# Substitution analysis of a nanobody designed against a type-4 uracil-DNA glycosylase

The target was a type-4 uracil-DNA glycosylase from a viral metagenome.

Target sequence: MSLEKHARQLVRCTRCPLRENATCPVPGIGSEEATYFLIGEAPGKSEDKDGVPFVGASGKRLNRLLALAQIDINDCYLTNVVKCWPPKVRGKQRAPKKSERLACWPWLKQELQLVQPKIIIPLGAVPLSLFTDVGIKQLHGTTFTYELELDEA

Starting nanobody (VHH), numbered sequentially: EVQLVESGGRLVRTGGSLRLSCAASGRTVSTLTVGWFRQAPGKEREVVAAIYPLNDRTWHADFVKGRFTISRDNAKNTVYLQMNSLKPEDTAVYYCAAADYGSSIDLFDYWGQGTQVTVSS

Here is the predicted structure of the unmutated complex.
Amino acid sequence: MSLEKHARQLVRCTRCPLRENATCPVPGIGSEEATYFLIGEAPGKSEDKDGVPFVGASGKRLNRLLALAQIDINDCYLTNVVKCWPPKVRGKQRAPKKSERLACWPWLKQELQLVQPKIIIPLGAVPLSLFTDVGIKQLHGTTFTYELELDEA
Amino acid sequence: EVQLVESGGRLVRTGGSLRLSCAASGRTVSTLTVGWFRQAPGKEREVVAAIYPLNDRTWHADFVKGRFTISRDNAKNTVYLQMNSLKPEDTAVYYCAAADYGSSIDLFDYWGQGTQVTVSS
Repeated sequence: MSLEKHARQLVRCTRCPLRENATCPVPGIGSEEATYFLIGEAPGKSEDKDGVPFVGASGKRLNRLLALAQIDINDCYLTNVVKCWPPKVRGKQRAPKKSERLACWPWLKQELQLVQPKIIIPLGAVPLSLFTDVGIKQLHGTTFTYELELDEA
Repeated sequence: EVQLVESGGRLVRTGGSLRLSCAASGRTVSTLTVGWFRQAPGKEREVVAAIYPLNDRTWHADFVKGRFTISRDNAKNTVYLQMNSLKPEDTAVYYCAAADYGSSIDLFDYWGQGTQVTVSS
């Protein structure tokens, strides 16, 4: 299987209710040879519109992270725990539910298997908690890096 | 830090084809989201198509769907817009624009000077 085939299969996914809110599932983007594997929570409005991850508010955080770490974006694979845009509750995009994260997990697992990254960077609590829930301690040769941003603002 | 130079705009007949080029310098196009925009007289500038870094994923506006194709040649550091089945309403100044990955296709930081495309009846 390839990332191209993975993306073609993903866009037909109906595994969880998030599909009903989204225009289309948003596949990850990057090389199968990427060293760094960056995982966000979910697509937002911009990502759902553009069909690519990290082009809204999370994209701004991504650019800052890459600049500070001096990481070339060509060495990155970018994706989210869930691939579909979650609905708003009281005007605010809700976090994906645990059932939705677990239903979408097979797609993320395939991305991890295809890329075989050296370093995984969970961007926030949702992607970090997923690895605790599914027990991904046995990715051979993979360095697991987590940066918890504690922000008083 | 990024310079963009468009070329290839000219007069063509309705139904004709044209390929625009956007040569970049200062940075490689493989690290940038690159888009084509157009502005007809008296109208707002509008996004036509975009190509993302990493794996060449593309986006095209509905009004050009099936007629225009954006592509990238990393060896020449150049992005192209292939325009087929041209109509008089495609007459505009076409701009190449770029941004770091992480911006929506509606928001770009670097702009070329534009190239005129005129489609005659």

All structures and substitution effects were obtained by calculation, and none was measured experimentally.

## 1. L54Y, R57D and G102E

Together, the binder substitutions L54Y, R57D and G102E greatly decreased predicted affinity. In CDR2, Leu54 had rested against target Ile29, Gly30, Ile73 and Leu78, while Arg57 had hydrogen-bonded to the target backbone at Pro27, Gly28 and Gly51. The variant could not be placed reliably, possibly because tyrosine crowded the hydrophobic patch or aspartate could not donate those bonds. The starting design remained the template.

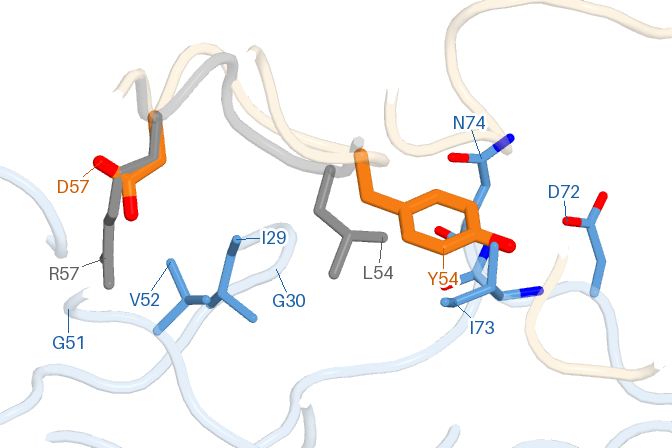
Binder R57D and L54Y overlaid on the template pose, with old side chains gray, new ones orange and target residues, including Ile29, Gly51 and Ile73, blue. The close-ups each come from a single predicted structure, whose polar contacts are dashed; the description keeps to bonds found in a majority of the models.

## 2. S104P

S104P, in CDR3, was predicted to strengthen binding and entered the template. Ser104 had formed a main-chain hydrogen bond with target Val55, which proline exchanged for light contact with target Ser46, Asp50 and Val55. Proline restricts backbone motion, so a better preorganized loop may have outweighed the lost bond.

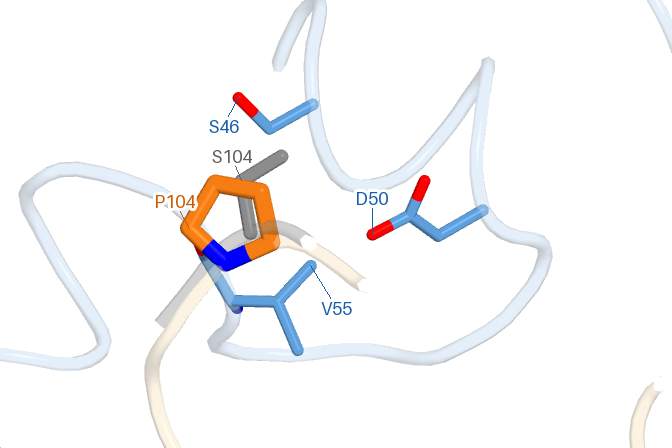
Binder S104P beside target Ser46, Asp50 and Val55.

## 3. L54H and P104A

The calculation strongly disfavored L54H with P104A and gave no dependable complex. Besides covering the hydrophobic patch, binder Leu54 had made a backbone hydrogen bond to target Asn74 in the template. Histidine may have been too polar for this site, and alanine removed the ring constraint at position 104, but their effects were not separated.

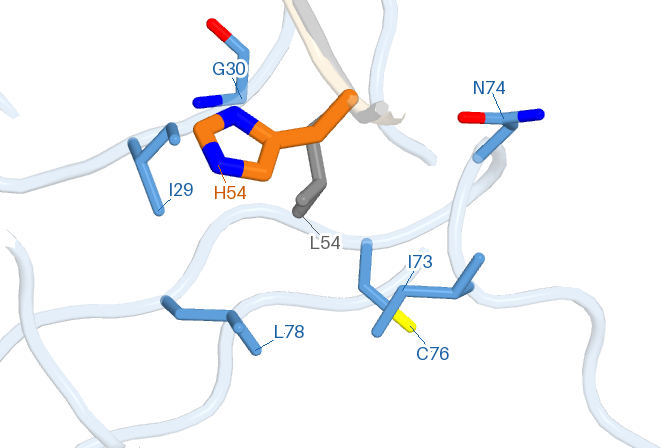
Binder L54H overlaid on the template pose near target Ile29, Ile73 and Leu78.

## 4. L54P

L54P alone was predicted to be severely damaging, leaving the binding mode unresolved. Proline lacks the reach with which leucine had contacted target Cys76 and Leu78, and its fixed backbone angle may have suited the surrounding binder sequence poorly.

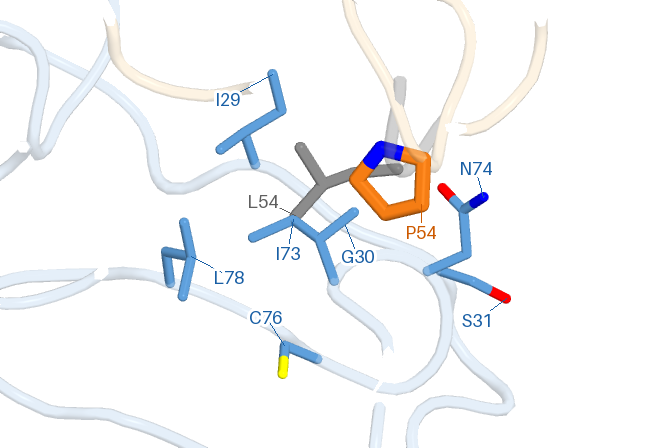
Binder L54P overlaid on the template pose near target Ile29, Cys76 and Leu78.

## 5. L54P, N55G and S103T

When L54P was combined with N55G and S103T, predicted affinity increased, and all three were carried forward. Binder Pro54 retained packing only against target Ile29 and Ile73. Binder Gly55 merely grazed target Gly30 and Ser31, whereas Asn55 had hydrogen-bonded to the Gly30 backbone. Thr103, like serine, brushed target Val55, and binder Arg57 lost its packing against target Val52.

These diminished contacts did not explain the gain. Comparison with round 4 showed that one or both companion substitutions compensated for the proline, perhaps by changing loop conformation.

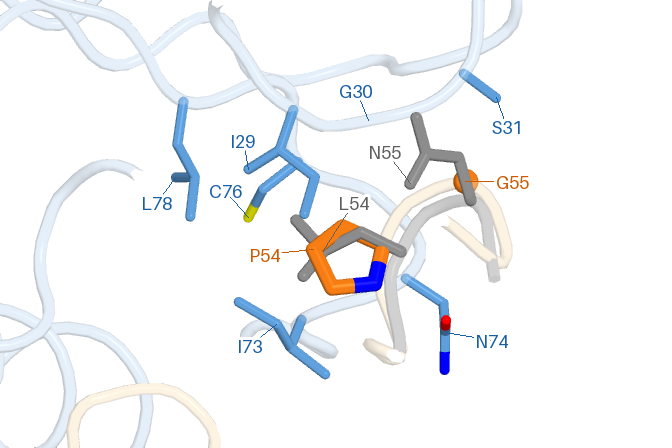
Binder L54P and N55G beside target Ile29, Gly30, Ser31 and Ile73.

## 6. Y52M, G55Y and D100H

Y52M, G55Y and D100H were jointly predicted to weaken binding greatly. Binder Tyr52 had packed against target Ile29 and Val52, while Asp100 had scarcely reached target Asn63. No reliable complex emerged, so loss of the aromatic ring and added bulk at position 55 remained only possible causes.

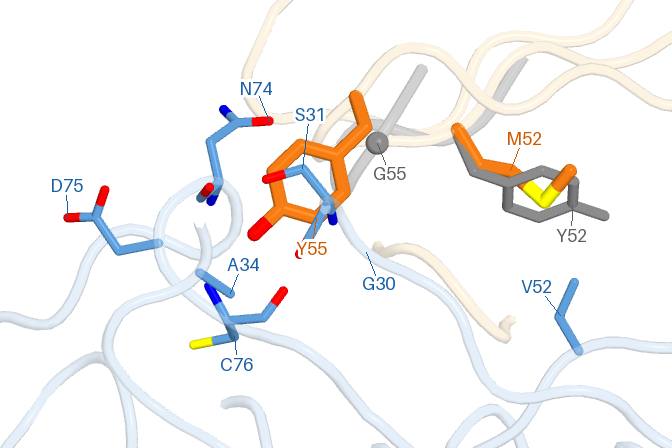
Binder G55Y and Y52M overlaid on the template pose near target Gly30, Ser31 and Val52.

## 7. I105L

I105L was predicted to be tolerated but offered no clear gain, so the template kept isoleucine. Both residues packed against target Asp50 and hydrogen-bonded to it through the CDR3 backbone, although binder Pro104 lost its packing against target Val55. A main-chain bond would be expected to survive an exchange between such similar side chains.

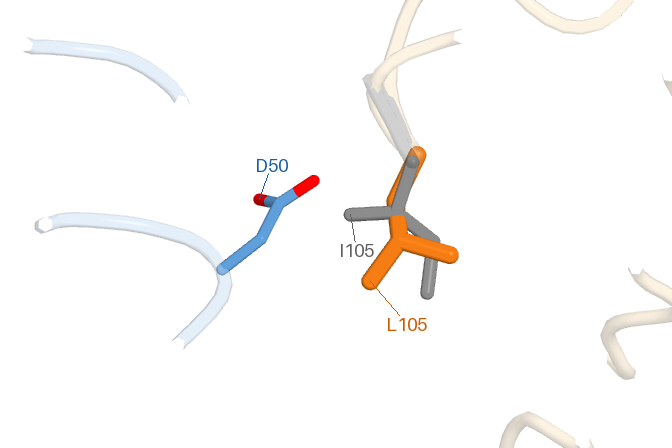
Binder I105L beside target Asp50.

## 8. G55F, T103I and D106I

Predicted affinity fell sharply with G55F, T103I and D106I, and the variant's orientation was uncertain. Isoleucine could not maintain the salt bridge between binder Asp106 and target Lys49. The larger side chains at positions 55 and 103, previously in only marginal contact with the target, may also have disturbed the loops.

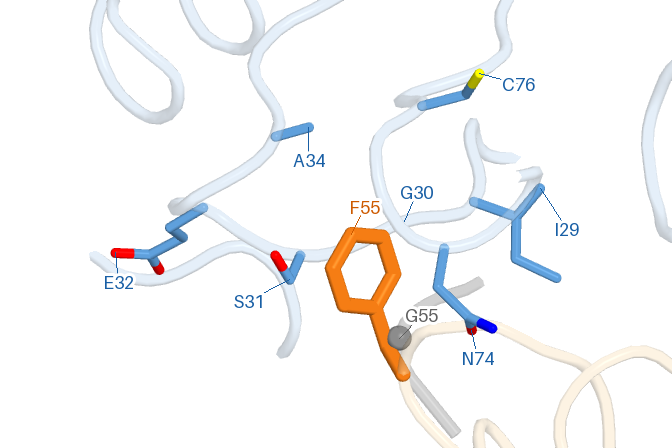
Binder G55F overlaid on the template pose near target Gly30, Ser31 and Asn74.

## 9. S30N and R57Y

S30N with R57Y was favored by the calculation, and this variant became the template. In CDR1, Asn30 preserved serine's backbone hydrogen bond to target Asn74. Binder Tyr57 gave up arginine's bonds to the backbone of target Gly28 and Gly51, but packed against target Val52 as well as Ile29. An aromatic ring plausibly suited these aliphatic residues, although neither substitution was tested alone.

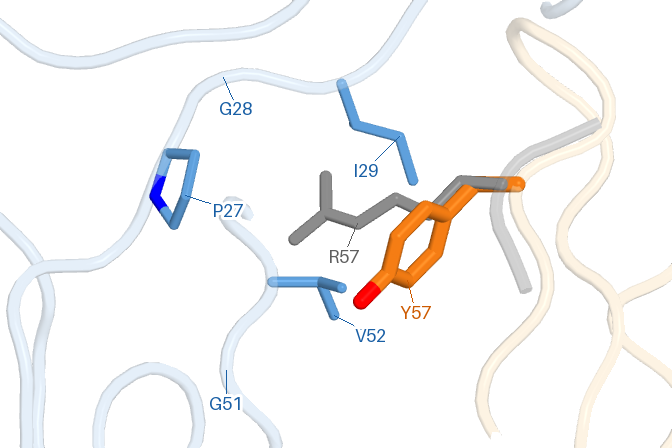
Binder R57Y beside target Gly28, Ile29, Gly51 and Val52.

## 10. D100K, P104M and I105R

The CDR3 substitutions D100K, P104M and I105R were predicted to be highly damaging. Binder Pro104 had lain against target Ser46 and Val55, and Ile105 against target Asp50. The new contacts could not be established, but the loop lost its proline and gained positive charge, which target Lys49 might have repelled.

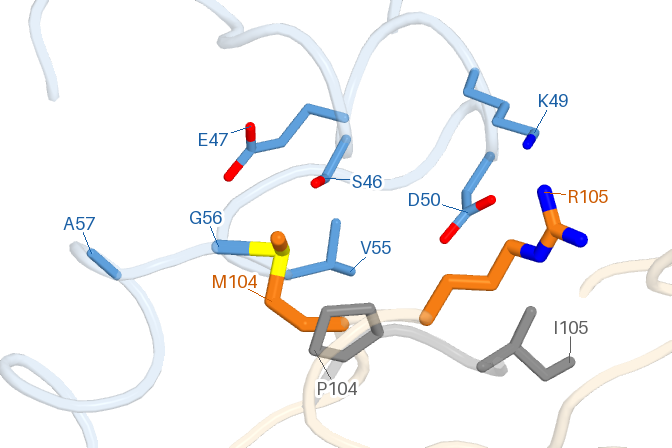
Binder P104M and I105R with target Ser46, Lys49, Asp50 and Val55.

## 11. T103S

The single reversion T103S caused a large decrease in predicted affinity, with no well-defined complex. The slight contact between binder Thr103 and target Val55 could not account for this. Threonine's branched side chain may instead have supported the shape of CDR3. Notably, the variant in round 4 had also paired binder Pro54 with Ser103.

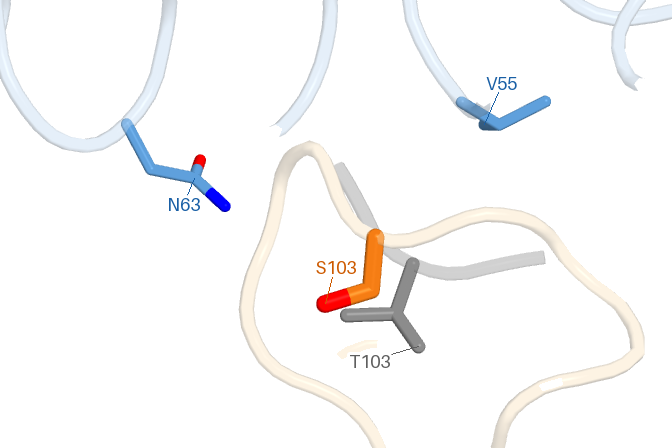
Binder T103S overlaid on the template pose near target Val55 and Asn63.

## 12. N30H, D100E and G102L

N30H, D100E and G102L were heavily disfavored by the calculation, which found no convincing placement. Binder Asn30 had bonded to target Asn74 through its backbone, and Asp100 had been peripheral. Binder Gly102 had skimmed target Phe54, Val55, Gly56, Gly59, Lys60 and Asn63, suggesting little room for leucine, though its effect was not isolated.

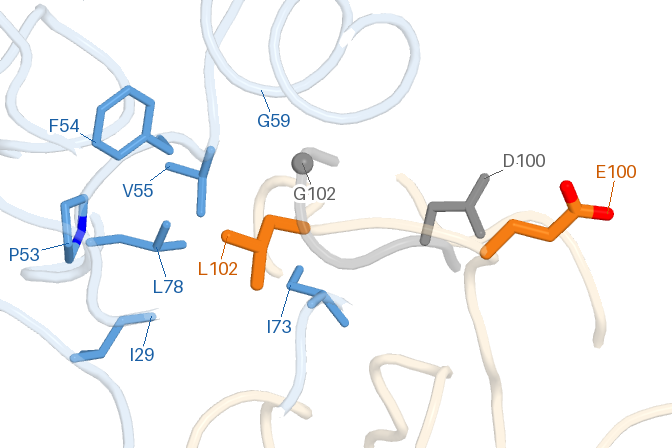
Binder G102L and D100E with target Phe54, Val55 and Gly59.

## 13. G102L and T103N

Pairing G102L with T103N was predicted to weaken binding markedly, and no contacts could be assigned. Crowding at binder position 102 was again plausible, but round 11 had shown that losing Thr103 could suffice.

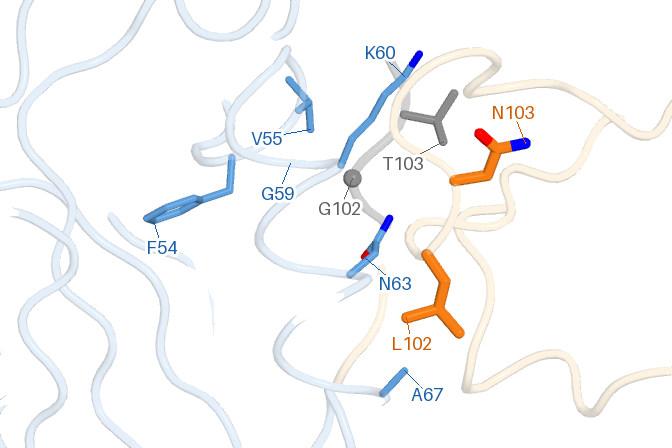
Binder G102L and T103N overlaid on the template pose near target Val55, Gly59 and Asn63.

## 14. Y57W, Y101T and I105S

With Y57W, Y101T and I105S, predicted affinity dropped steeply and the complex was poorly defined. Binder Tyr101 had packed against target Ile29, Pro53, Phe54, Val55, Leu62, Ile73 and Leu78 and hydrogen-bonded to the backbone of that proline. Threonine probably could not fill this pocket, although extra bulk at position 57 or reduced packing at 105 may have contributed.

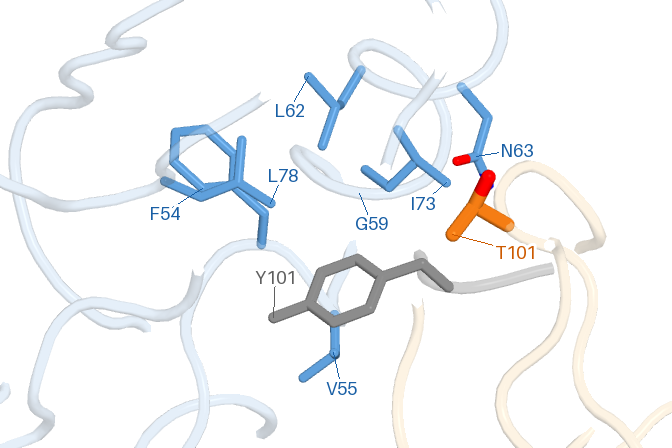
Binder Y101T overlaid on the template pose near target Phe54, Leu62 and Leu78.

## 15. Y52F and D100T

Y52F together with D100T was predicted to be very damaging and yielded no trustworthy structure. The earlier contacts offered little explanation: phenylalanine retained the ring that had met target Ile29 and Val52, and binder Asp100 had hardly engaged target Asn63. The lost hydroxyl or carboxylate may have helped organize the binder's loops.

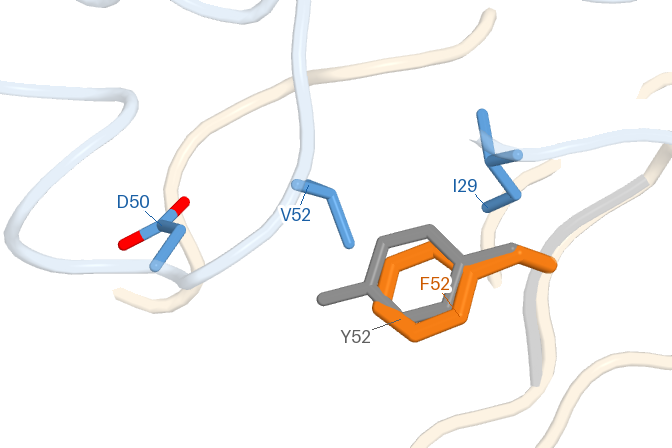
Binder Y52F overlaid on the template pose near target Ile29, Asp50 and Val52.

## 16. Y101L and I105K

Y101L and I105K greatly decreased predicted affinity, and the bound geometry was unresolved. Although hydrophobic, leucine could reproduce neither the ring of binder Tyr101 nor its hydrogen bond to target Pro53. Any attraction between the new lysine and target Asp50 was apparently insufficient.

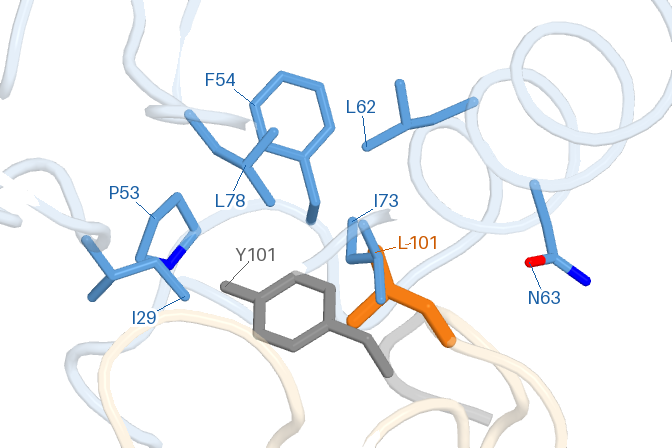
Binder Y101L with target Pro53, Phe54, Leu62 and Leu78.

## Final design and interface requirements

The best design was the template from round 9, which carried S30N, L54P, N55G, R57Y, S103T and S104P. Its interface was modelled with confidence, and its predicted affinity far exceeded that of the starting nanobody.

Final sequence: EVQLVESGGRLVRTGGSLRLSCAASGRTVNTLTVGWFRQAPGKEREVVAAIYPPGDYTWHADFVKGRFTISRDNAKNTVYLQMNSLKPEDTAVYYCAAADYGTPIDLFDYWGQGTQVTVSS

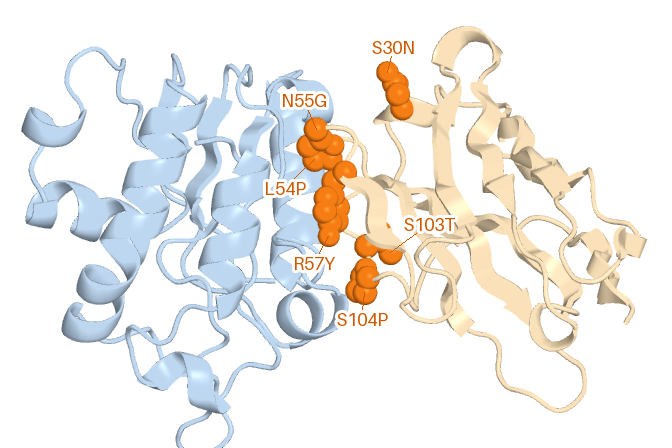
The final complex, with the target pale blue, the binder pale orange and side chains differing from the start as orange spheres.

The predictions favored a binder that covered the target's hydrophobic surface, with Tyr101 in the pocket around target Phe54, Tyr52 and Tyr57 against target Ile29 and Val52, and binder Pro53 and Pro54 against target Ile73. Polar anchors came from binder Asp106 to target Lys49, and from the binder backbone at positions 30 and 105 to target Asn74 and Asp50, respectively. Position 105 accepted isoleucine or leucine.

The calculations also preferred Thr103 and Pro104 in the binder, probably for loop shape, and favored Pro54 only alongside Gly55 and Thr103. They disfavored variants with bulk at binder positions 55 or 102, smaller residues at 101, positive charge at 105, or replacements of Tyr52, Asp100 or Asp106, although each of these cautions rested on combined substitutions.